Editing a minibinder against an NlpC/P60 family protein

Our target is an NlpC/P60 family protein from an unclassified Bradyrhizobium.

Target sequence: MRGLSRREFAFQRALTRLVGAPYRFGGRSRAGIDCSSLIVRGIRETLRVNVAKLPWMTADQLGKGYRGITQATHDPDSGCRCTLAFFDWDEDSIYEHAAIRLLDNSWMWASSSVGKVVRIDPSSEVIWRRQWREIEGALDGKRSALRVVDWSAVQAF

Starting binder: MDELKDFIRELIRESKSPYHRRYLTSLLDFYKKGDLSEEEVLELLYYFMPFHSHKFSEETRKKFKAIRRKLRR

In silico complex, binder last:
Amino acid sequence: MRGLSRREFAFQRALTRLVGAPYRFGGRSRAGIDCSSLIVRGIRETLRVNVAKLPWMTADQLGKGYRGITQATHDPDSGCRCTLAFFDWDEDSIYEHAAIRLLDNSWMWASSSVGKVVRIDPSSEVIWRRQWREIEGALDGKRSALRVVDWSAVQAF
Amino acid sequence: MDELKDFIRELIRESKSPYHRRYLTSLLDFYKKGDLSEEEVLELLYYFMPFHSHKFSEETRKKFKAIRRKLRR
């Protein structure tokens, strides 16, 4: 079985440091962050190089592969990559929400309803069942896109 | 001498999830190769162990706390 890359570990590390951060629409830091900025901040922190040129992006831009920064994946259950999920809940062809499936099969996202970045284990019905329902029904592929970071494309910026 | 390597091996043996086994096996491999420092490994375990603590024995959870205390000094 193929091992995980060091960069995916670094990405998970950067993301999990943000668990518990307050939700703030348009927020870009641990003092307040939103769903798309959680992903972008995780990417910026993973590379440690000056990524001032990597723009802040919307969920829609990330979900559509803006400048190739993310790529579609059809094997999200491999566990070899953090999987990004983008949701078009209004069915208007615009992704407005995002979540991350981590390497250990936990999920995390910036939740406006909870008011903070949450992390859940979908195998545990006792913990976070309400929060899991926010994304569970949309993972059928019709109203969602599953993508992974293209680290080469990010580094080209 | 390397109590952290042995501990990760114990976690792998207790893990029933293929995702957990892959995660921990890769973590151990990177640590053995020197691609992750002791501090990086401890941080990755810190975000893993408490979150999944009910899936591990009480003995294992206590051992993690002891290892953290010893190595973080």

Every structure and change in binding here is a computer prediction, not a measurement.

1. We begin with Arg22 to Asn, in the binder's second helix, and predicted binding is about the same. Arginine lies against the target's Met1, Leu4 and Gly79 and hydrogen-bonds to the backbone of Ser78. The shorter asparagine only grazes this loop region, so those contacts seem dispensable. The starting binder remains the parent sequence, the one we build on.

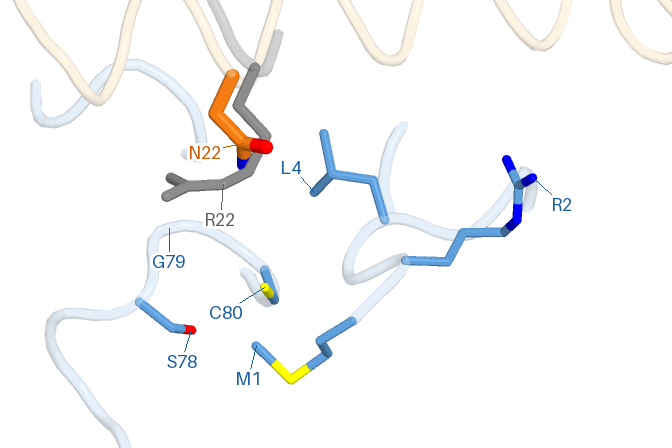
Arg22 to Asn, with the old side chain gray, the new one orange, and target residues including Met1, Leu4, Ser78 and Gly79 blue. These views use one predicted model apiece and draw its polar contacts as dashes; some don't hold up in repeat predictions, and the text doesn't count them.

2. Next come Glu40 to Arg and Leu44 to Lys, in the third helix. Predicted binding is far weaker. In the parent sequence, Glu40 forms salt bridges with the target's Arg6 and Arg13, and Leu44 rests on its Phe9. The edited binder cannot be placed reliably. Positive charge probably suits neither the arginines nor the aromatic ring, but we cannot separate the edits, and neither is kept.

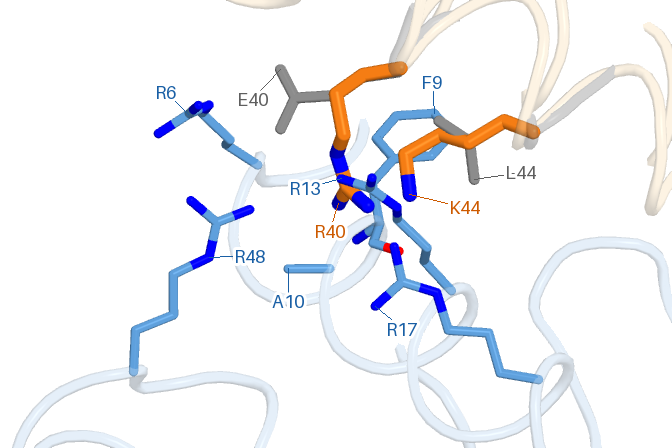
Glu40 to Arg and Leu44 to Lys, overlaid on the parent's pose near target Arg6, Phe9 and Arg13.

3. With Tyr23 to Phe, in the second helix, predicted binding is stronger. Either ring sits against the target's Phe9 and Leu103, and the binder's Leu36 now reaches Phe9 too. The likely explanation is that a hydroxyl is costly to pull out of water into such a nonpolar patch. This design becomes the parent sequence.

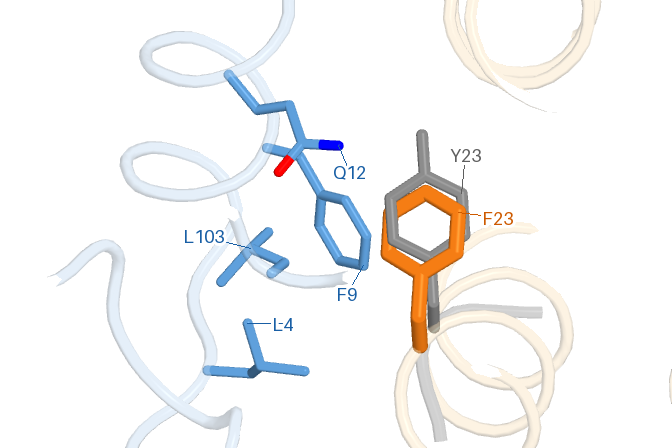
Tyr23 to Phe, beside target Leu4, Phe9, Gln12 and Leu103.

4. Asp35 to Glu, in the loop between these helices, leaves predicted binding essentially unchanged. The hydrogen bond to the target's Arg6 comes from this residue's backbone, so it survives the longer side chain. The binder's Ser26 stops packing against target Leu4, at no evident cost. We keep aspartate.

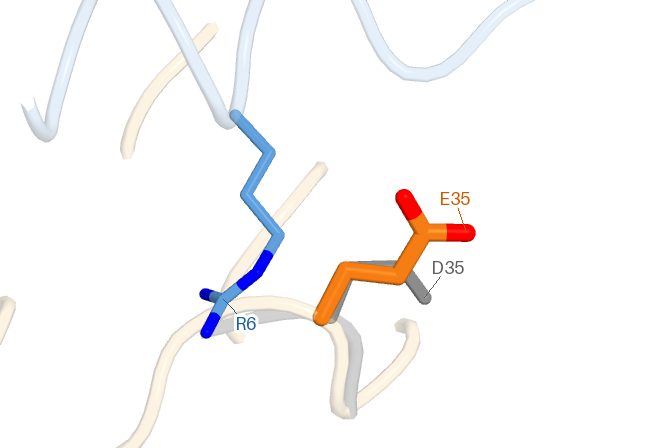
Asp35 to Glu, with target Arg6.

5. Now take Glu43 to Tyr, in the third helix: predicted binding weakens. Tyrosine still leans on the target's Arg13, but gives up glutamate's salt bridges to Arg13 and Arg17. The binder's Glu40 also loses its packing against Arg13. A neutral ring seems a poor substitute for an acid here, and the edit is dropped.

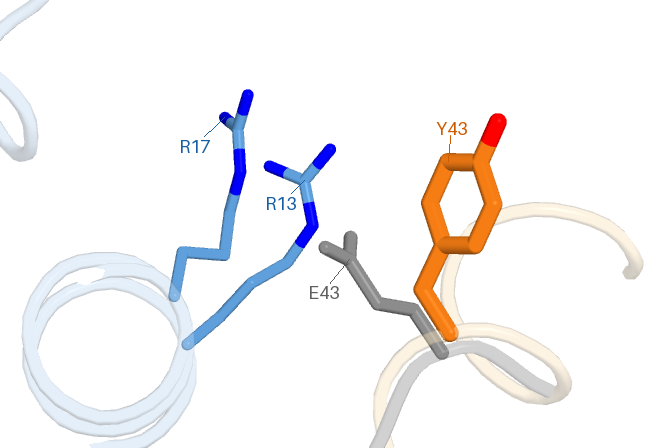
Glu43 to Tyr, facing target Arg13 and Arg17.

6. Further along that helix, Phe51 to Leu makes predicted binding much stronger. Phenylalanine touches the target's Ser106, Arg119, Ile120 and Asp121, a surface made mostly of strands. Leucine keeps all but Ser106, while the binder's Tyr47 comes away from target Arg17. Perhaps a smaller, more flexible side chain settles in more easily, though the contacts don't explain so large a gain. Leu51 joins the parent sequence.

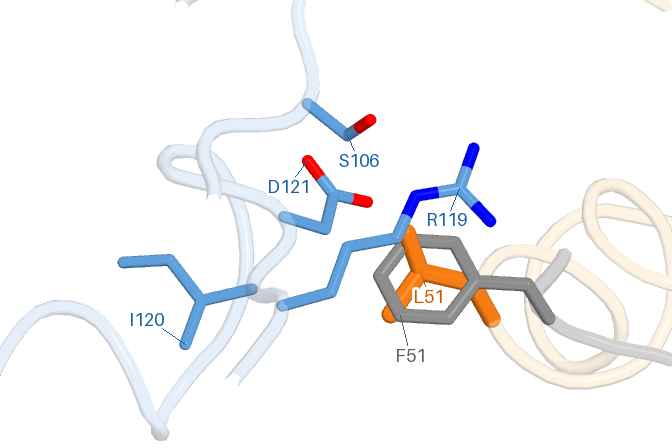
Phe51 to Leu, with target Ser106, Arg119, Ile120 and Asp121.

7. This design combines Tyr19 to Leu, in the second helix, with Leu44 to Met, in the third, and predicted binding is much weaker. Position 19 still touches the target's Asn105. Methionine retains leucine's contacts with target Phe9 and Arg13 and adds Gln12. The contacts offer no clear cause, and either edit could be responsible. Both are set aside.

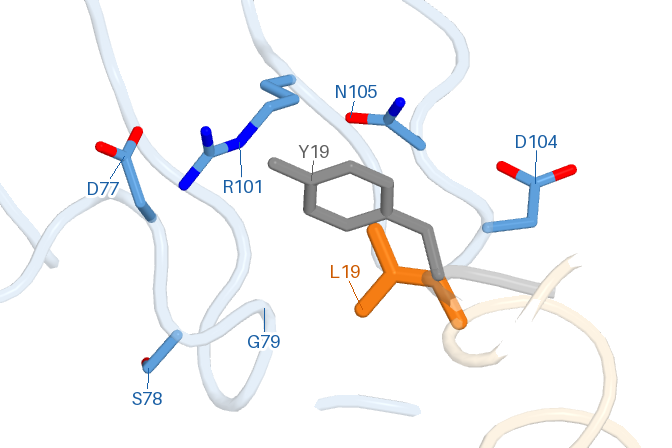
Tyr19 to Leu, near target Asp77, Gly79, Arg101, Asp104 and Asn105.

8. Pair Glu43 to Arg with Phe48 to Tyr, both in the third helix, and predicted binding weakens sharply. With no trustworthy pose for this design, we reason from the parent sequence. Arginine would put positive charge where glutamate pairs with the target's Arg13 and Arg17, and tyrosine would add a hydroxyl where Phe48 meets target Asp104. Repulsion is plausible, but its share is unknown. Neither edit goes forward.

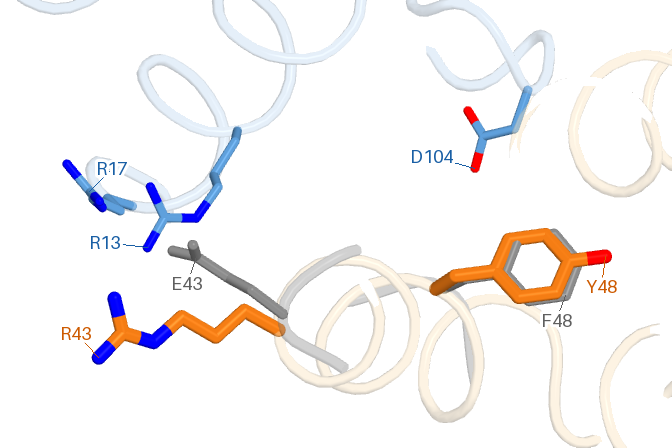
Glu43 to Arg and Phe48 to Tyr, with target Arg13, Arg17 and Asp104.

9. Tyr47 to Asp, also in the third helix, gives weaker predicted binding. Packing against the target's Thr16 gives way to a hydrogen bond, and the backbone bond to its Arg119 persists. Elsewhere, the second helix gains contacts with target Leu4 and Gly79, while Phe23 and Glu43 lose packing against target Asp104 and Arg13, respectively. Partly burying a charge may cost more than the new bond repays. Tyrosine stays.

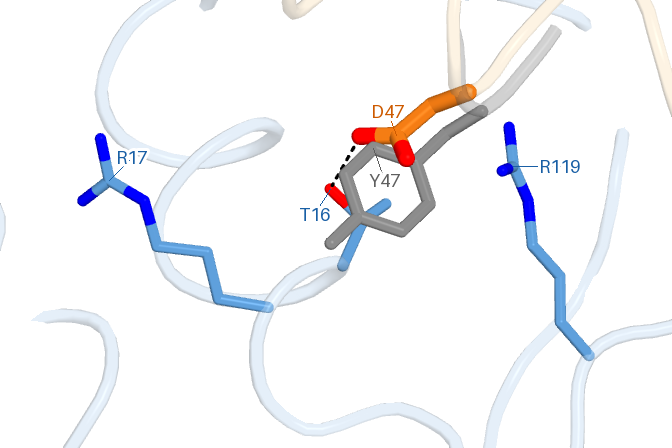
Tyr47 to Asp, beside target Thr16, Arg17 and Arg119.

10. At the same position, Tyr47 to Asn leaves predicted binding about level with the parent sequence. Asparagine both touches and hydrogen-bonds to target Thr16, and the backbone bond to Arg119 holds. The binder's Tyr19 and Ser26 pick up target Gly79 and Phe9, respectively. Since asparagine resembles aspartate in size, the previous loss probably reflects charge more than the missing ring. The edit is not adopted.

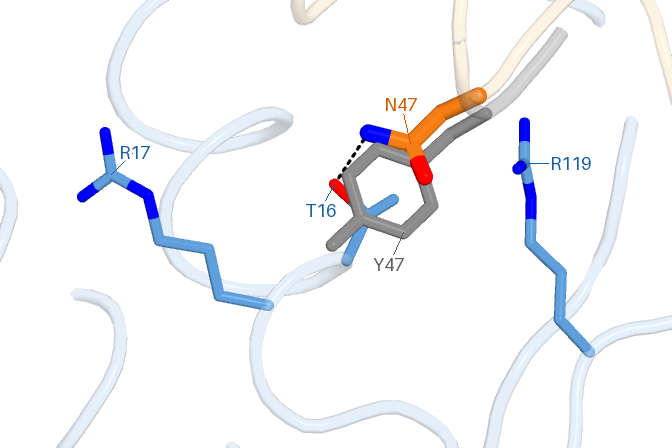
Tyr47 to Asn, beside target Thr16, Arg17 and Arg119.

11. When Glu43 to Asp accompanies Tyr47 to Phe, predicted binding is weaker. The shorter acid holds the salt bridge to target Arg13 but loses the one to Arg17. Phenylalanine preserves tyrosine's contacts and also lies against Arg17. That arginine thus trades a charged partner for a nonpolar one, although this design cannot tell us which edit matters. We retain neither.

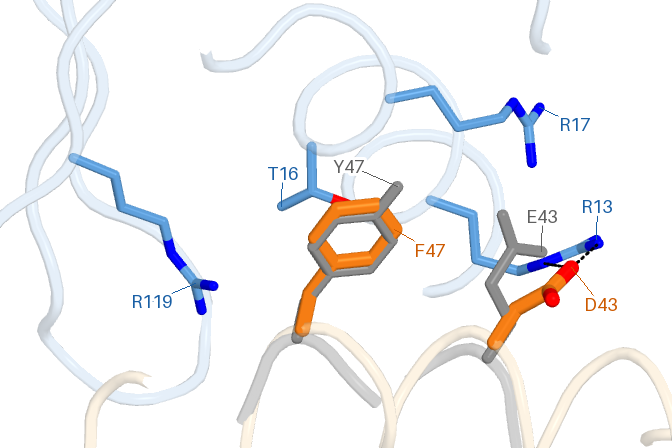
Glu43 to Asp and Tyr47 to Phe, with target Arg13, Thr16, Arg17 and Arg119.

12. Here we have Phe23 to Lys, in the second helix, and His52 to Leu, in the third. Predicted binding is far weaker. Phe23 normally nestles against the target's Phe9, Leu103 and Asp104, and His52 hydrogen-bonds to its Asp104 and Asp121. The new arrangement is too uncertain to read. Charging a largely nonpolar site could hurt, as could depriving the aspartates of a polar partner. The parent sequence stands.

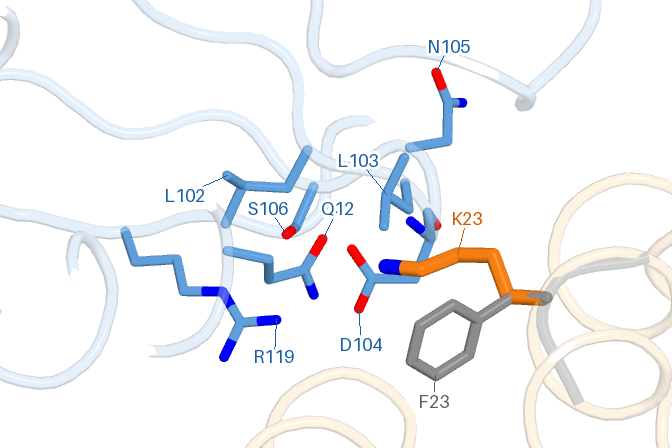
Phe23 to Lys, overlaid on the parent's pose near target Gln12, Leu103 and Asp104.

13. Phe30 to Leu, in the second helix, strengthens predicted binding. The ring spreads across the target's Leu4, Ser5, Arg6 and Phe9, whereas leucine touches just Phe9. Meanwhile the binder's Arg22 and Phe23 gain contact with Leu4, and Ser26 hydrogen-bonds to its backbone. Less bulk may let the rest of the helix sit closer. We carry Leu30 forward.

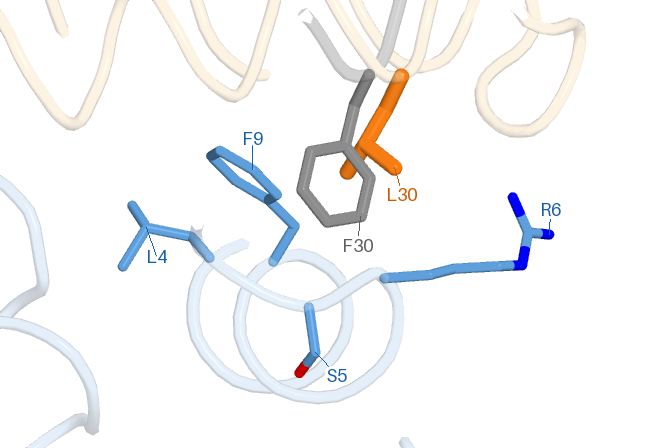
Phe30 to Leu, with target Leu4, Ser5, Arg6 and Phe9.

14. With Asp35 to Tyr in the loop and Tyr47 to Ser in the third helix, predicted binding comes out stronger. Tyr35 rests against target Arg6 in place of the backbone hydrogen bond. Ser47 lets go of target Thr16 but keeps its backbone bond to Arg119, and the binder's Tyr19 gains target Met1. Aromatic rings often pair well with arginine, yet either edit could supply the gain. Both enter the parent sequence.

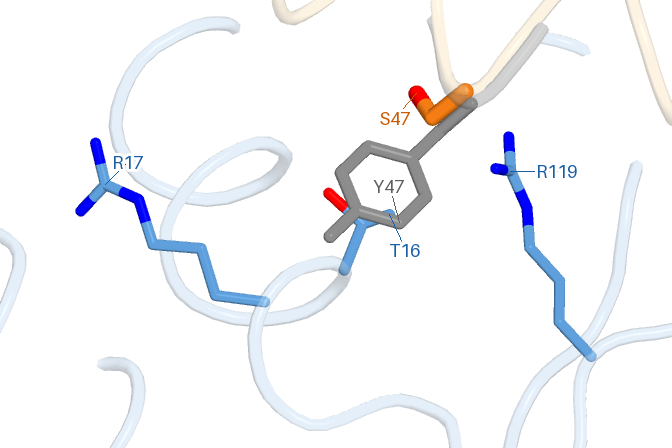
Tyr47 to Ser, beside target Thr16, Arg17 and Arg119.

15. His54 to Tyr, in the third helix, makes little difference to predicted binding. A hydrogen bond to the target's Ser124 is exchanged for one to nearby Asp121, apparently an even trade. Histidine remains.

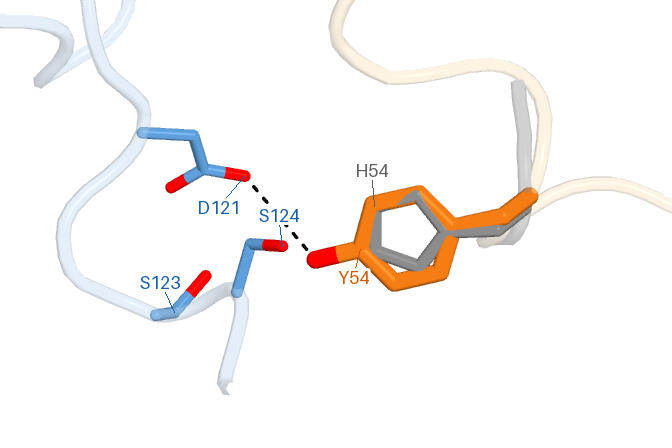
His54 to Tyr, with target Asp121, Ser123 and Ser124.

16. Glu43 to Asp now appears alone, and predicted binding holds about steady. Again the salt bridge to target Arg17 disappears while the packing and salt bridge with Arg13 survive, so an acid that reaches Arg13 seems sufficient. That points to Phe47, or the combination, in design 11, although the parent sequence has changed since then. Glutamate is retained.

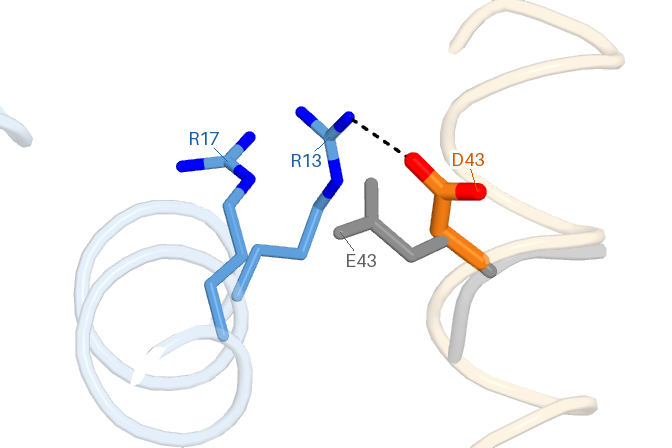
Glu43 to Asp, facing target Arg13 and Arg17.

The best overall is design 14, with far stronger predicted binding than the start and a confidently modelled interface. It carries Tyr23 to Phe, Phe30 to Leu, Asp35 to Tyr, Tyr47 to Ser and Phe51 to Leu.

Final binder: MDELKDFIRELIRESKSPYHRRFLTSLLDLYKKGYLSEEEVLELLYSFMPLHSHKFSEETRKKFKAIRRKLRR

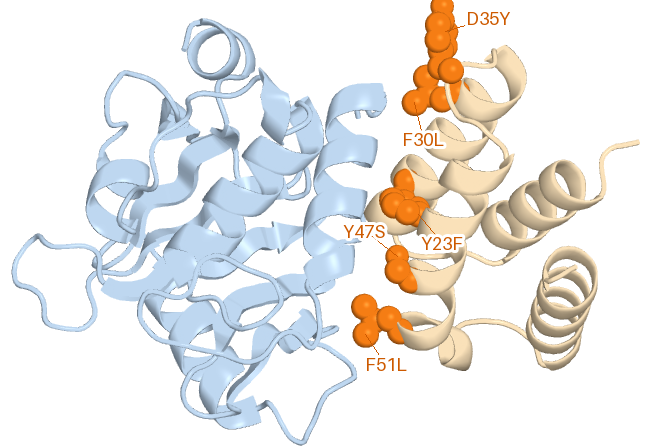
The whole final complex, with the target pale blue, the binder pale orange and the side chains that differ from the start as orange spheres.

So what does this target want? The predictions favor nonpolar side chains around its Leu4, Phe9 and Leu103, supplied by the binder's Phe23, Leu27, Leu30, Leu36 and Leu44. They prefer leucine to phenylalanine at binder position 30, and especially at 51, against target Arg119 and Ile120. They also favor an acid at 43, facing target Arg13, where the binder's Glu40 forms a salt bridge too.

Binder position 47 holds target Arg119 through its backbone and accepts a small, neutral, polar side chain, with serine favored in company with Tyr35. The binder's Tyr19, Phe48 and His52, around target Asp104, Asn105 and Asp121, look worth preserving, though they, like Glu40 and Leu44, are edited only in pairs. The predictions argue against aspartate at 47 and against losing the acid at 43. Less directly, they warn against positive charge opposite the target's arginines or beside its Phe9.